Mutating an antibody against an iron-sulfur cluster assembly protein

The starting design is an antibody Fv that sits, mainly through its heavy-chain loops, against the strands and a helix of an iron-sulfur cluster assembly protein from Cytophagia. Every structure and change in binding here is predicted, not measured.

Target: MENPIQITDKAKLEIVTTLEANKIPDTYGLRVGLRGGGCSGTFLLGFDTASDADQVYKIDGIKVIIDKRHLMYVLGVLVDYEEGMNGSGYTVSSLEKK

Starting design: VH: EVQLLESGGGLVRPGGSLRLSCAASEFTIGFNTMVWVRQAPGKGLEWVSAIAVAGNEAYYADSVKSRFTISRDNSKNTLYLQMNSLRAEDTAVYYCARLSLKRGLAFDLWGRGTLVTVSS VL: QSVLTQPPSVSAAPGQKVAVSCSGSSSNIGADAVSWYQQLPGTAPKLLIYDNNKRPSGIPDRFSGSKSGTSATLGITGLQTGDEADYYCGTEDSSTDETVFGGGTRLTVL

Backbone model:
């Protein structure tokens, strides 16, 4: 399974721009995580470094870090970047094929 | 140094409003879920609100819902808490903190706190 | 009315050891990782233990954590007067999707 998640062009641009502007080391990646138990948990995002507990992917040049315990639950997640009424930010959701 | 610094606390009458700010240094606030935790004088820690990296997801304790609004401004690397309709029970030191996904959702960085006093 | 229950206080002499308990339920400690925070007098809380038993960089190994069922324990050995503080346990509660804390335990080193 090559790419467990998808990242939109807007999110890719924002990630790359932010990492370069802040001179973040290339050991950092986008973490896609889960709060709560099982398939009904909430998706969470962050940026940090991998450990032995993680699986690391490179998706369109972006390092993506997923805890091995979460892999089955994050399959098909879409990471986007939106400008909304509550401010700009990343979004994370389940993507169903259209 | 990596740090958080709160400001905007003060004395306010019941029914009043305040906006707290939390400035982050040497890390990017938009990379992290950020939280507000309060502590009434002589009491324990109480979770108040969180804003996830996905910026349209904000969470609130029942005691503050509809009265408090958490937000952030990535261009200023700053977290906010807008507090309206303040009550005496909102009197507390307010801390901002960083949630760490890698560290089991623990709060791995805390600010020094800002005191809010609601008194008639 | 904290969701997690801690004793209000514990005490022991310098050089000795102490344990601080934290009791919860299947929806919090039973399901999620436990963290511990130290709050020295007049200061902000500081992360002491995460993921039940792990220490951040800079925390000495005389601080330890464990979890069994719906209960967690903070262990402190080789007590020093600088350890006098309030200690809080914390975890996620899956029934509310919030972080919950214990009521805090005041450690006195006599």
């Amino acid at each position: 399974m090559e790419n467990p998640i998808q990242i939109t062009d807007k999110a890719k641009l924002e990630i790359v721009t932010t990492l370069e502007a802040n001179k973040i080391p290339d050991t950092y990646g986008l973490r896609v995580g889960l709060r709560g138990g099982g398939c009904s948990g909430t998706f969470l995002l962050g940026f940090d470094t991998a450990s032995d507990a993680d699986q690391v992917y490179k998706i369109d040049g972006i390092k993506v870090i997923i805890d091995k315990r979460h892999l089955m639950y994050v399959l098909g997640v879409l990471v986007d970047y939106e400008e909304g009424m509550n401010g700009s930010g990343y979004t994370v959701s389940s993507l169903e094929k259209k | 140094e990596v740090q958080l610094l709160e400001s905007g606390g003060g004395l306010v009458r019941p029914g009043g409003s305040l906006r707290l700010s939390c400035a982050a240094s040497e890390f990017t606030i938009g990379f992290n879920t950020m939280v507000w935790v309060r502590q009434a004088p002589g009491k324990g820690l109480e979770w108040v609100s969180a804003i996830a990296v996905a910026g349209n997801e904000a969470y609130y304790a029942d005691s503050v819902k509809s009265r408090f609004t958490i937000s952030r401004d990535n261009s200023k690397n700053t977290l906010y808490l807008q507090m309206n309709s303040l009550r005496a029970e909102d009197t507390a030191v307010y801390y901002c903190a960083r949630l760490s996904l890698k560290r089991g959702l623990a709060f791995d960085l805390w600010g020094r706190g800002t005191l809010v006093t609601v008194s008639s | 009315q904290s969701v997690l229950t801690q004793p209000p206080s514990v005490s022991a002499a310098p050089g000795q050891k102490v344990a601080v308990s934290c009791s919860g339920s299947s929806s919090n400690i039973g399901a999620d990782a436990v963290s511990w925070y130290q709050q020295l007098p007049g200061t902000a809380p500081k992360l002491l233990i995460y993921d039940n038993n792990k220490r951040p960089s800079g925390i000495p190994d005389r601080f330890s954590g464990s979890k069994s069922g719906t209960s967690a324990t903070l262990g402190i050995t080789g007590l020093q007067t600088g350890d006098e503080a309030d200690y809080y346990c914390g975890t996620e509660d899956s029934s509310t999707d919030e972080t919950v804390f214990g009521g805090g335990t005041r450690l006195t080193v006599l």

Numbering is sequential along each chain, and heavy and light mark the antibody's residues. Heavy Phe31 nestles among target Thr18, Leu19, Ile24 and Phe47, while heavy Val53 and Leu101 cover target Leu45. Heavy Lys102 hydrogen-bonds to target Thr49, and light Glu92 forms a salt bridge with target Arg35. This design is the first template, the running best against which each variant is compared.

Problem. What do heavy Glu57→Leu in CDR-H2 and heavy Lys102→Asn in CDR-H3 do?

Solution. The variant ranks lower. Glu57 has no steady contact, but Lys102 rests on target Asp48 and bonds to Thr49. The shorter asparagine may not reach them, though no reliable pose shows this.

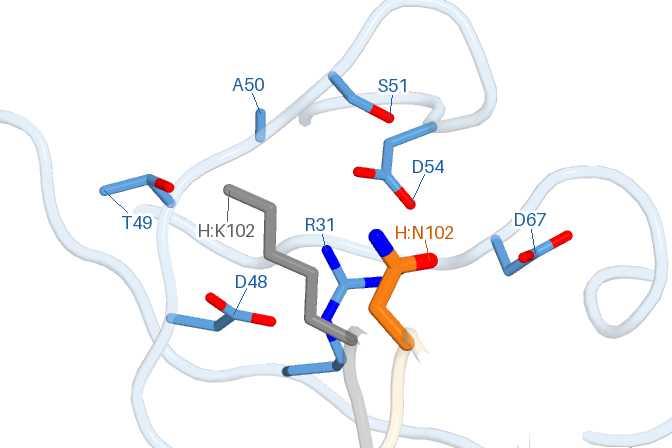
Heavy Lys102→Asn near target Asp48 and Thr49, with the old side chain gray, the new one orange and target residues blue. In every panel, a dashed line is a polar contact in that particular model; the text goes by what most predictions agree on, which may be fewer bonds.

Problem. How about heavy Phe31→Tyr in CDR-H1 with heavy Asn56→Thr in CDR-H2?

Solution. Predicted affinity is lower. Asn56 only grazes target Thr91, whereas Phe31 occupies a largely nonpolar patch that may not welcome a hydroxyl. The variant cannot be placed confidently, so the cause stays open.

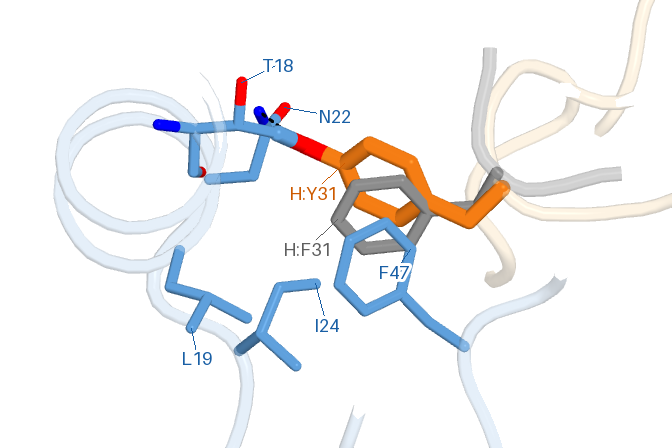
Heavy Phe31→Tyr near target Thr18, Leu19, Ile24 and Phe47.

Problem. What follows from heavy Gly55→Ser in CDR-H2 with heavy Leu101→Ile and Leu105→Asp in CDR-H3?

Solution. The combination is computed to be unfavorable. In the template, Gly55 makes a backbone hydrogen bond with target Tyr90, Leu101 lies against target Arg31, Leu44 and Leu45, and Leu105 against target Arg35. The new contacts are uncertain, and any of these fits could be disturbed.

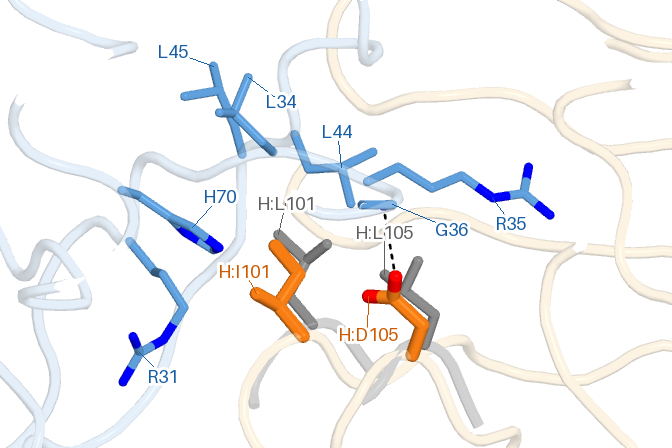
Heavy Leu101→Ile and Leu105→Asp near target Arg31, Arg35, Leu44 and Leu45.

Problem. Where do heavy Val53→Ser and Glu57→Ile, both in CDR-H2, leave the design?

Solution. It ranks lower, with no dependable pose. Val53 touches target Leu45 and Tyr90, and a small polar serine would plausibly cover them less well, although a role for Ile57 cannot be excluded.

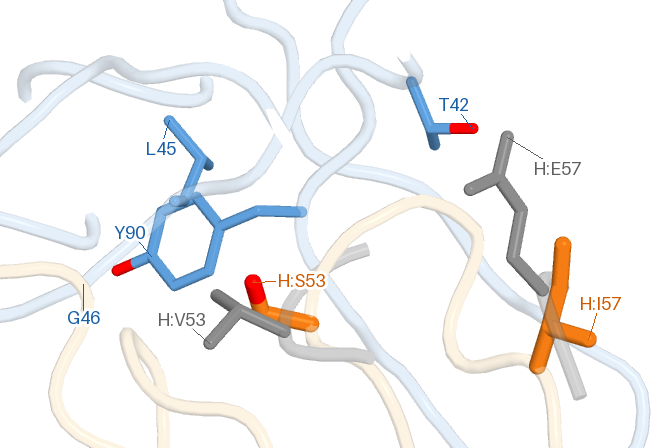
Heavy Val53→Ser and Glu57→Ile with target Leu45 and Tyr90.

Problem. What happens with heavy Phe31→His and Lys102→Thr?

Solution. Predicted affinity is lower. Histidine offers the patch around target Phe47 a more polar ring, and threonine may be too short to reach target Thr49. Both are inferences, since the variant's placement is unresolved.

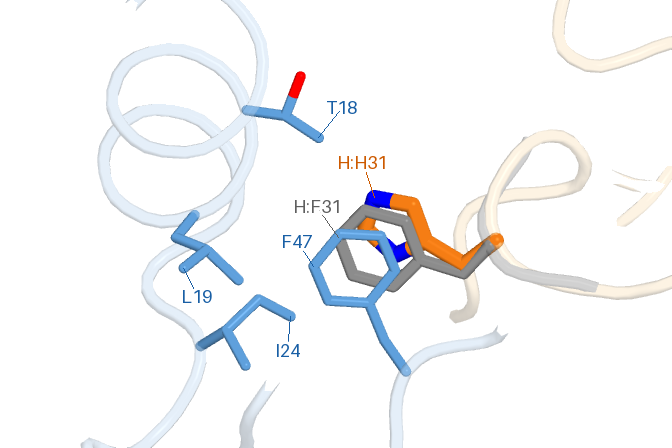
Heavy Phe31→His, laid onto the template's pose, near target Thr18, Leu19, Ile24 and Phe47.

Problem. How do heavy Thr28→Ser and Gly30→Glu fare in CDR-H1?

Solution. They are computed to be unfavorable. Thr28 merely brushes target Thr18 and Asn22, as Gly30 does target Tyr90. No trustworthy pose emerges, and such faint contacts do not explain the result.

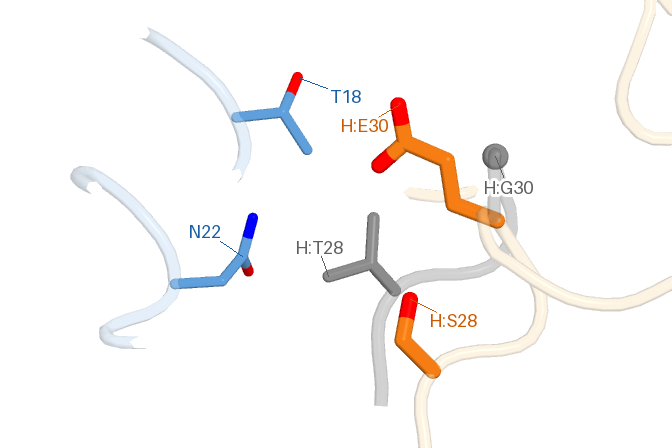
Heavy Thr28→Ser and Gly30→Glu with target Thr18 and Asn22.

Problem. What comes of heavy Phe31→Glu with heavy Ala54→Ile in CDR-H2?

Solution. This variant ranks higher and becomes the template. The pose shifts, and where Ala54 touches target Thr91, Ile54 reaches target Phe43, Leu44, Leu45 and Val92. Glu31 keeps the backbone bond to target Phe47 and adds a hydrogen bond to Tyr90, but approaches the like charge of target Glu14. Heavy Thr28 also settles against the target. The larger hydrophobic contact of Ile54 is a plausible benefit, though neither mutation is tested alone.

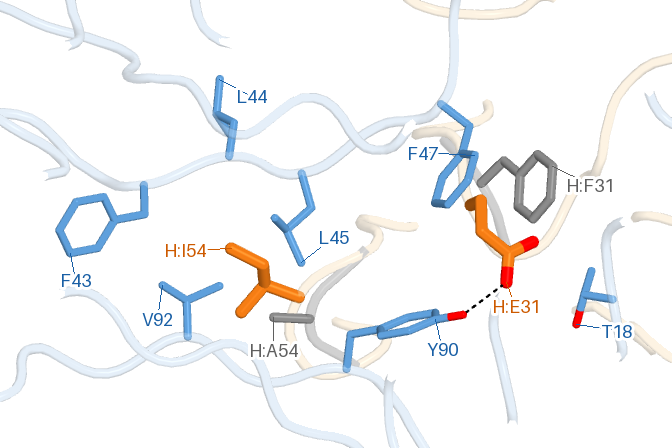
Heavy Phe31→Glu and Ala54→Ile with target Phe43, Leu45, Phe47, Tyr90 and Val92.

Problem. What about heavy Glu31→Phe, heavy Ala52→Glu in CDR-H2 and light Ala31→Ser in CDR-L1?

Solution. Predicted affinity is higher, and all three carry forward. Heavy Phe31 meets target Ile15, Phe47 and Tyr90, with no charge to repel target Glu14. Heavy Glu52 forms a salt bridge with target Arg35 where alanine makes no steady contact. Either could help, although heavy Thr28 loses some packing. Light residue 31 has no lasting contact in either form.

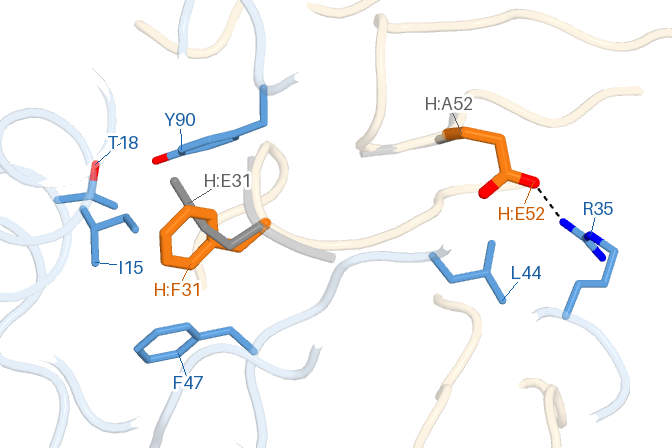
Heavy Glu31→Phe and Ala52→Glu with target Ile15, Arg35, Phe47 and Tyr90.

Problem. How does the template respond to heavy Glu57→Lys and Lys102→Arg?

Solution. The variant ranks far lower. Arg102 keeps the hydrogen bonds to target Thr49 but loses lysine's packing against target Asp48 and Thr49, and Lys57 gives up a faint touch on target Asn86. The broader guanidinium may fit poorly, but these modest changes hardly explain so large a drop.

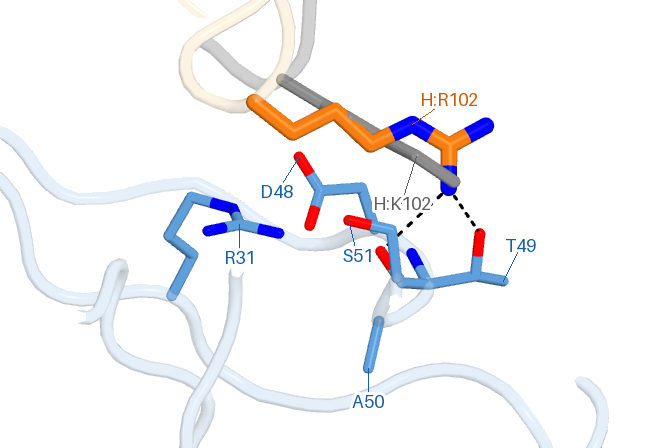
Heavy Lys102→Arg near target Arg31, Asp48 and Thr49.

Problem. What is the effect of heavy Phe31→Tyr with heavy Val53→Ile?

Solution. Predicted affinity is much lower. The pose shifts, Tyr31 trades target Ile15 and Tyr90 for Ile24, and Ile53 adds contact with target Phe47. Despite gains elsewhere, heavy Asn56 and Lys102 lose hydrogen bonds to the target backbone at Ser88 and Thr49. The extra bulk may displace the loops.

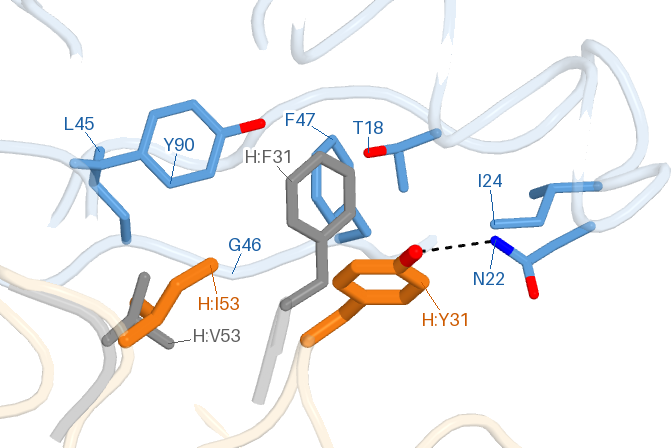
Heavy Phe31→Tyr and Val53→Ile with target Ile24, Leu45, Phe47 and Tyr90.

Problem. And heavy Ile54→Val, Asn56→Thr and Leu101→Val?

Solution. Together they are computed to be strongly unfavorable. Val54 no longer reaches target Phe43, nor Val101 target Leu45. Thr56 leans on target Gly87 and Ser88 but lacks asparagine's hydrogen bonds to target Asn86 and Ser88. Each loss could contribute.

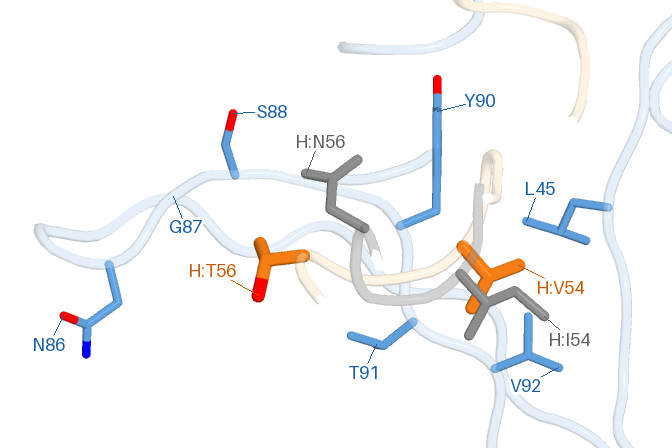
Heavy Ile54→Val and Asn56→Thr with target Leu45, Asn86, Ser88 and Val92.

Problem. What do heavy Thr33→Ile in CDR-H1 and light Glu98→Arg in CDR-L3 do?

Solution. The variant ranks higher and takes over as template. Neither old residue holds a steady contact. Ile33 now rests on target Leu44, as does heavy Leu105, while Arg98 only skims target Arg35. Light Asp32 gains a hydrogen bond to the backbone of target Gly36, and heavy Phe31 exchanges target Ile15 and Tyr90 for Ile24. Better burial of target Leu44 may matter, but the two mutations cannot be separated.

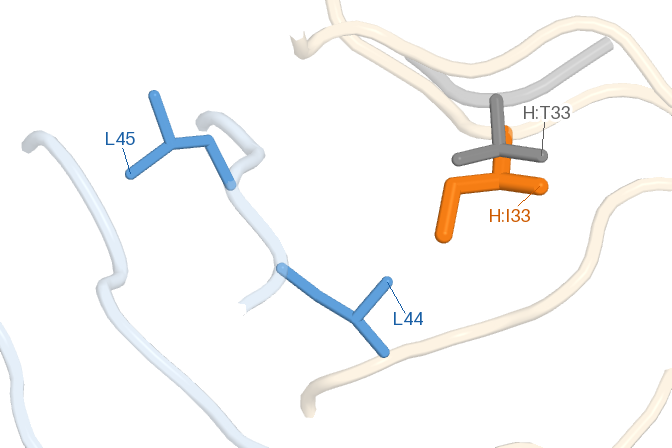
Heavy Thr33→Ile near target Leu44 and Leu45.

Problem. What if two acids become amides, heavy Glu57→Gln and, in CDR-L1, light Asp32→Asn?

Solution. Predicted affinity is lower. Heavy residue 57 stays out of steady contact, while light Asn32 loses the bond to target Gly36, perhaps because an amide accepts it less well. A salt bridge from light Asp97 to target Arg35 also disappears, as does heavy Ile33's contact with target Leu44.

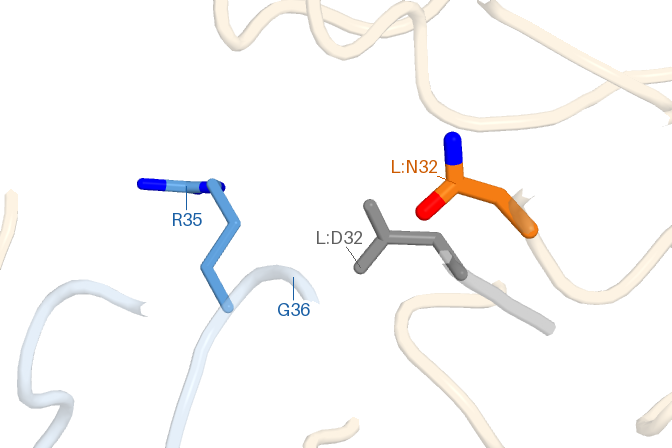
Light Asp32→Asn near target Arg35 and Gly36.

Problem. How do heavy Thr28→Leu, Glu57→Gln and Lys102→Ser compare with the template?

Solution. They rank far lower. Leu28 sits more closely against target Asn22 and Ile24, and Gln57 grazes target Asn86, but Ser102 loses the hydrogen bonds to target Thr49. Elsewhere, heavy Phe31, heavy Ile33 and light Asp32 let go of target Ile24, Leu44 and Gly36, respectively.

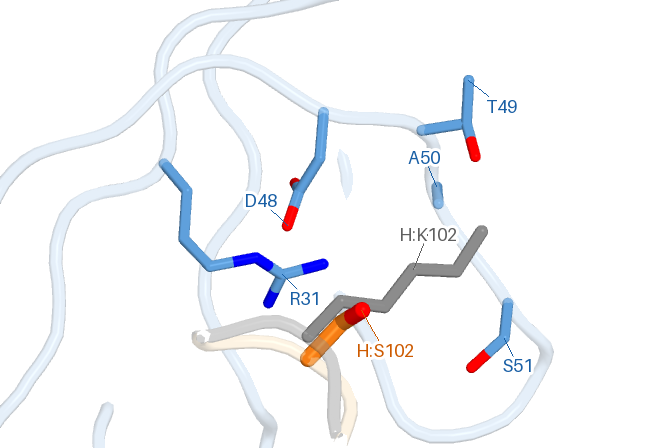
Heavy Lys102→Ser near target Arg31, Asp48 and Thr49.

Problem. What about heavy Thr28→Leu and Lys102→Ser, with heavy Glu57 left in place?

Solution. Predicted affinity is again far lower than the template's, with the same contacts lost, so the drop does not require Gln57. Serine's short reach is the likelier cause, though Leu28 accompanies it both times.

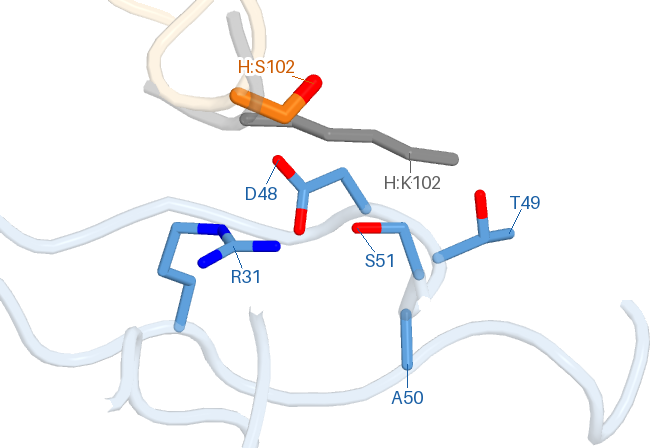
Heavy Lys102→Ser with target Arg31 and Asp48 through Ser51.

The best design is therefore the last template, carrying heavy Thr33→Ile, Ala52→Glu and Ala54→Ile, and light Ala31→Ser and Glu98→Arg. It ranks far higher than the start, and its interface is predicted with moderate confidence.

Final design: VH: EVQLLESGGGLVRPGGSLRLSCAASEFTIGFNIMVWVRQAPGKGLEWVSAIEVIGNEAYYADSVKSRFTISRDNSKNTLYLQMNSLRAEDTAVYYCARLSLKRGLAFDLWGRGTLVTVSS VL: QSVLTQPPSVSAAPGQKVAVSCSGSSSNIGSDAVSWYQQLPGTAPKLLIYDNNKRPSGIPDRFSGSKSGTSATLGITGLQTGDEADYYCGTEDSSTDRTVFGGGTRLTVL

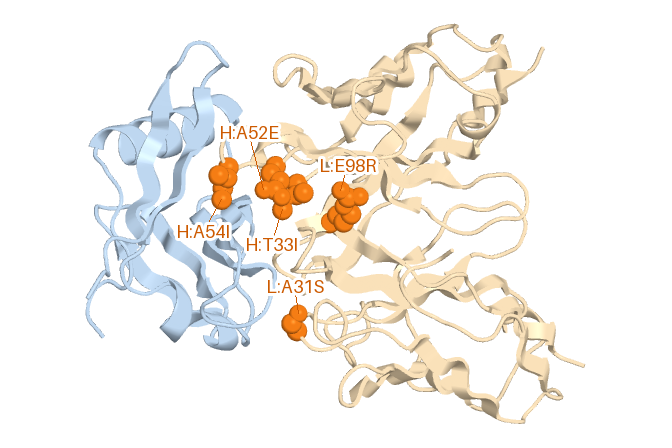
The final complex, with the target pale blue, the antibody pale orange and side chains that differ from the start as orange spheres.

What does this target want from a binder? The predictions favor hydrophobic cover for target Phe43, Leu44 and Leu45, supplied by heavy Ile33, Val53, Ile54, Leu101 and Leu105, with heavy Phe31 against target Phe47. They favor acids at heavy 52 and light 92 and 97 around target Arg35, and hydrogen bonds from heavy Lys102 to target Thr49, heavy Gly55 to target Tyr90, and light Asp32 to target Gly36.

They argue against replacing heavy Lys102, shortening the aliphatic side chains or making them polar, and putting tyrosine or histidine at heavy 31, although glutamate there appears in a higher-ranking variant. Because the mutations always come in groups, each single-position preference remains an inference.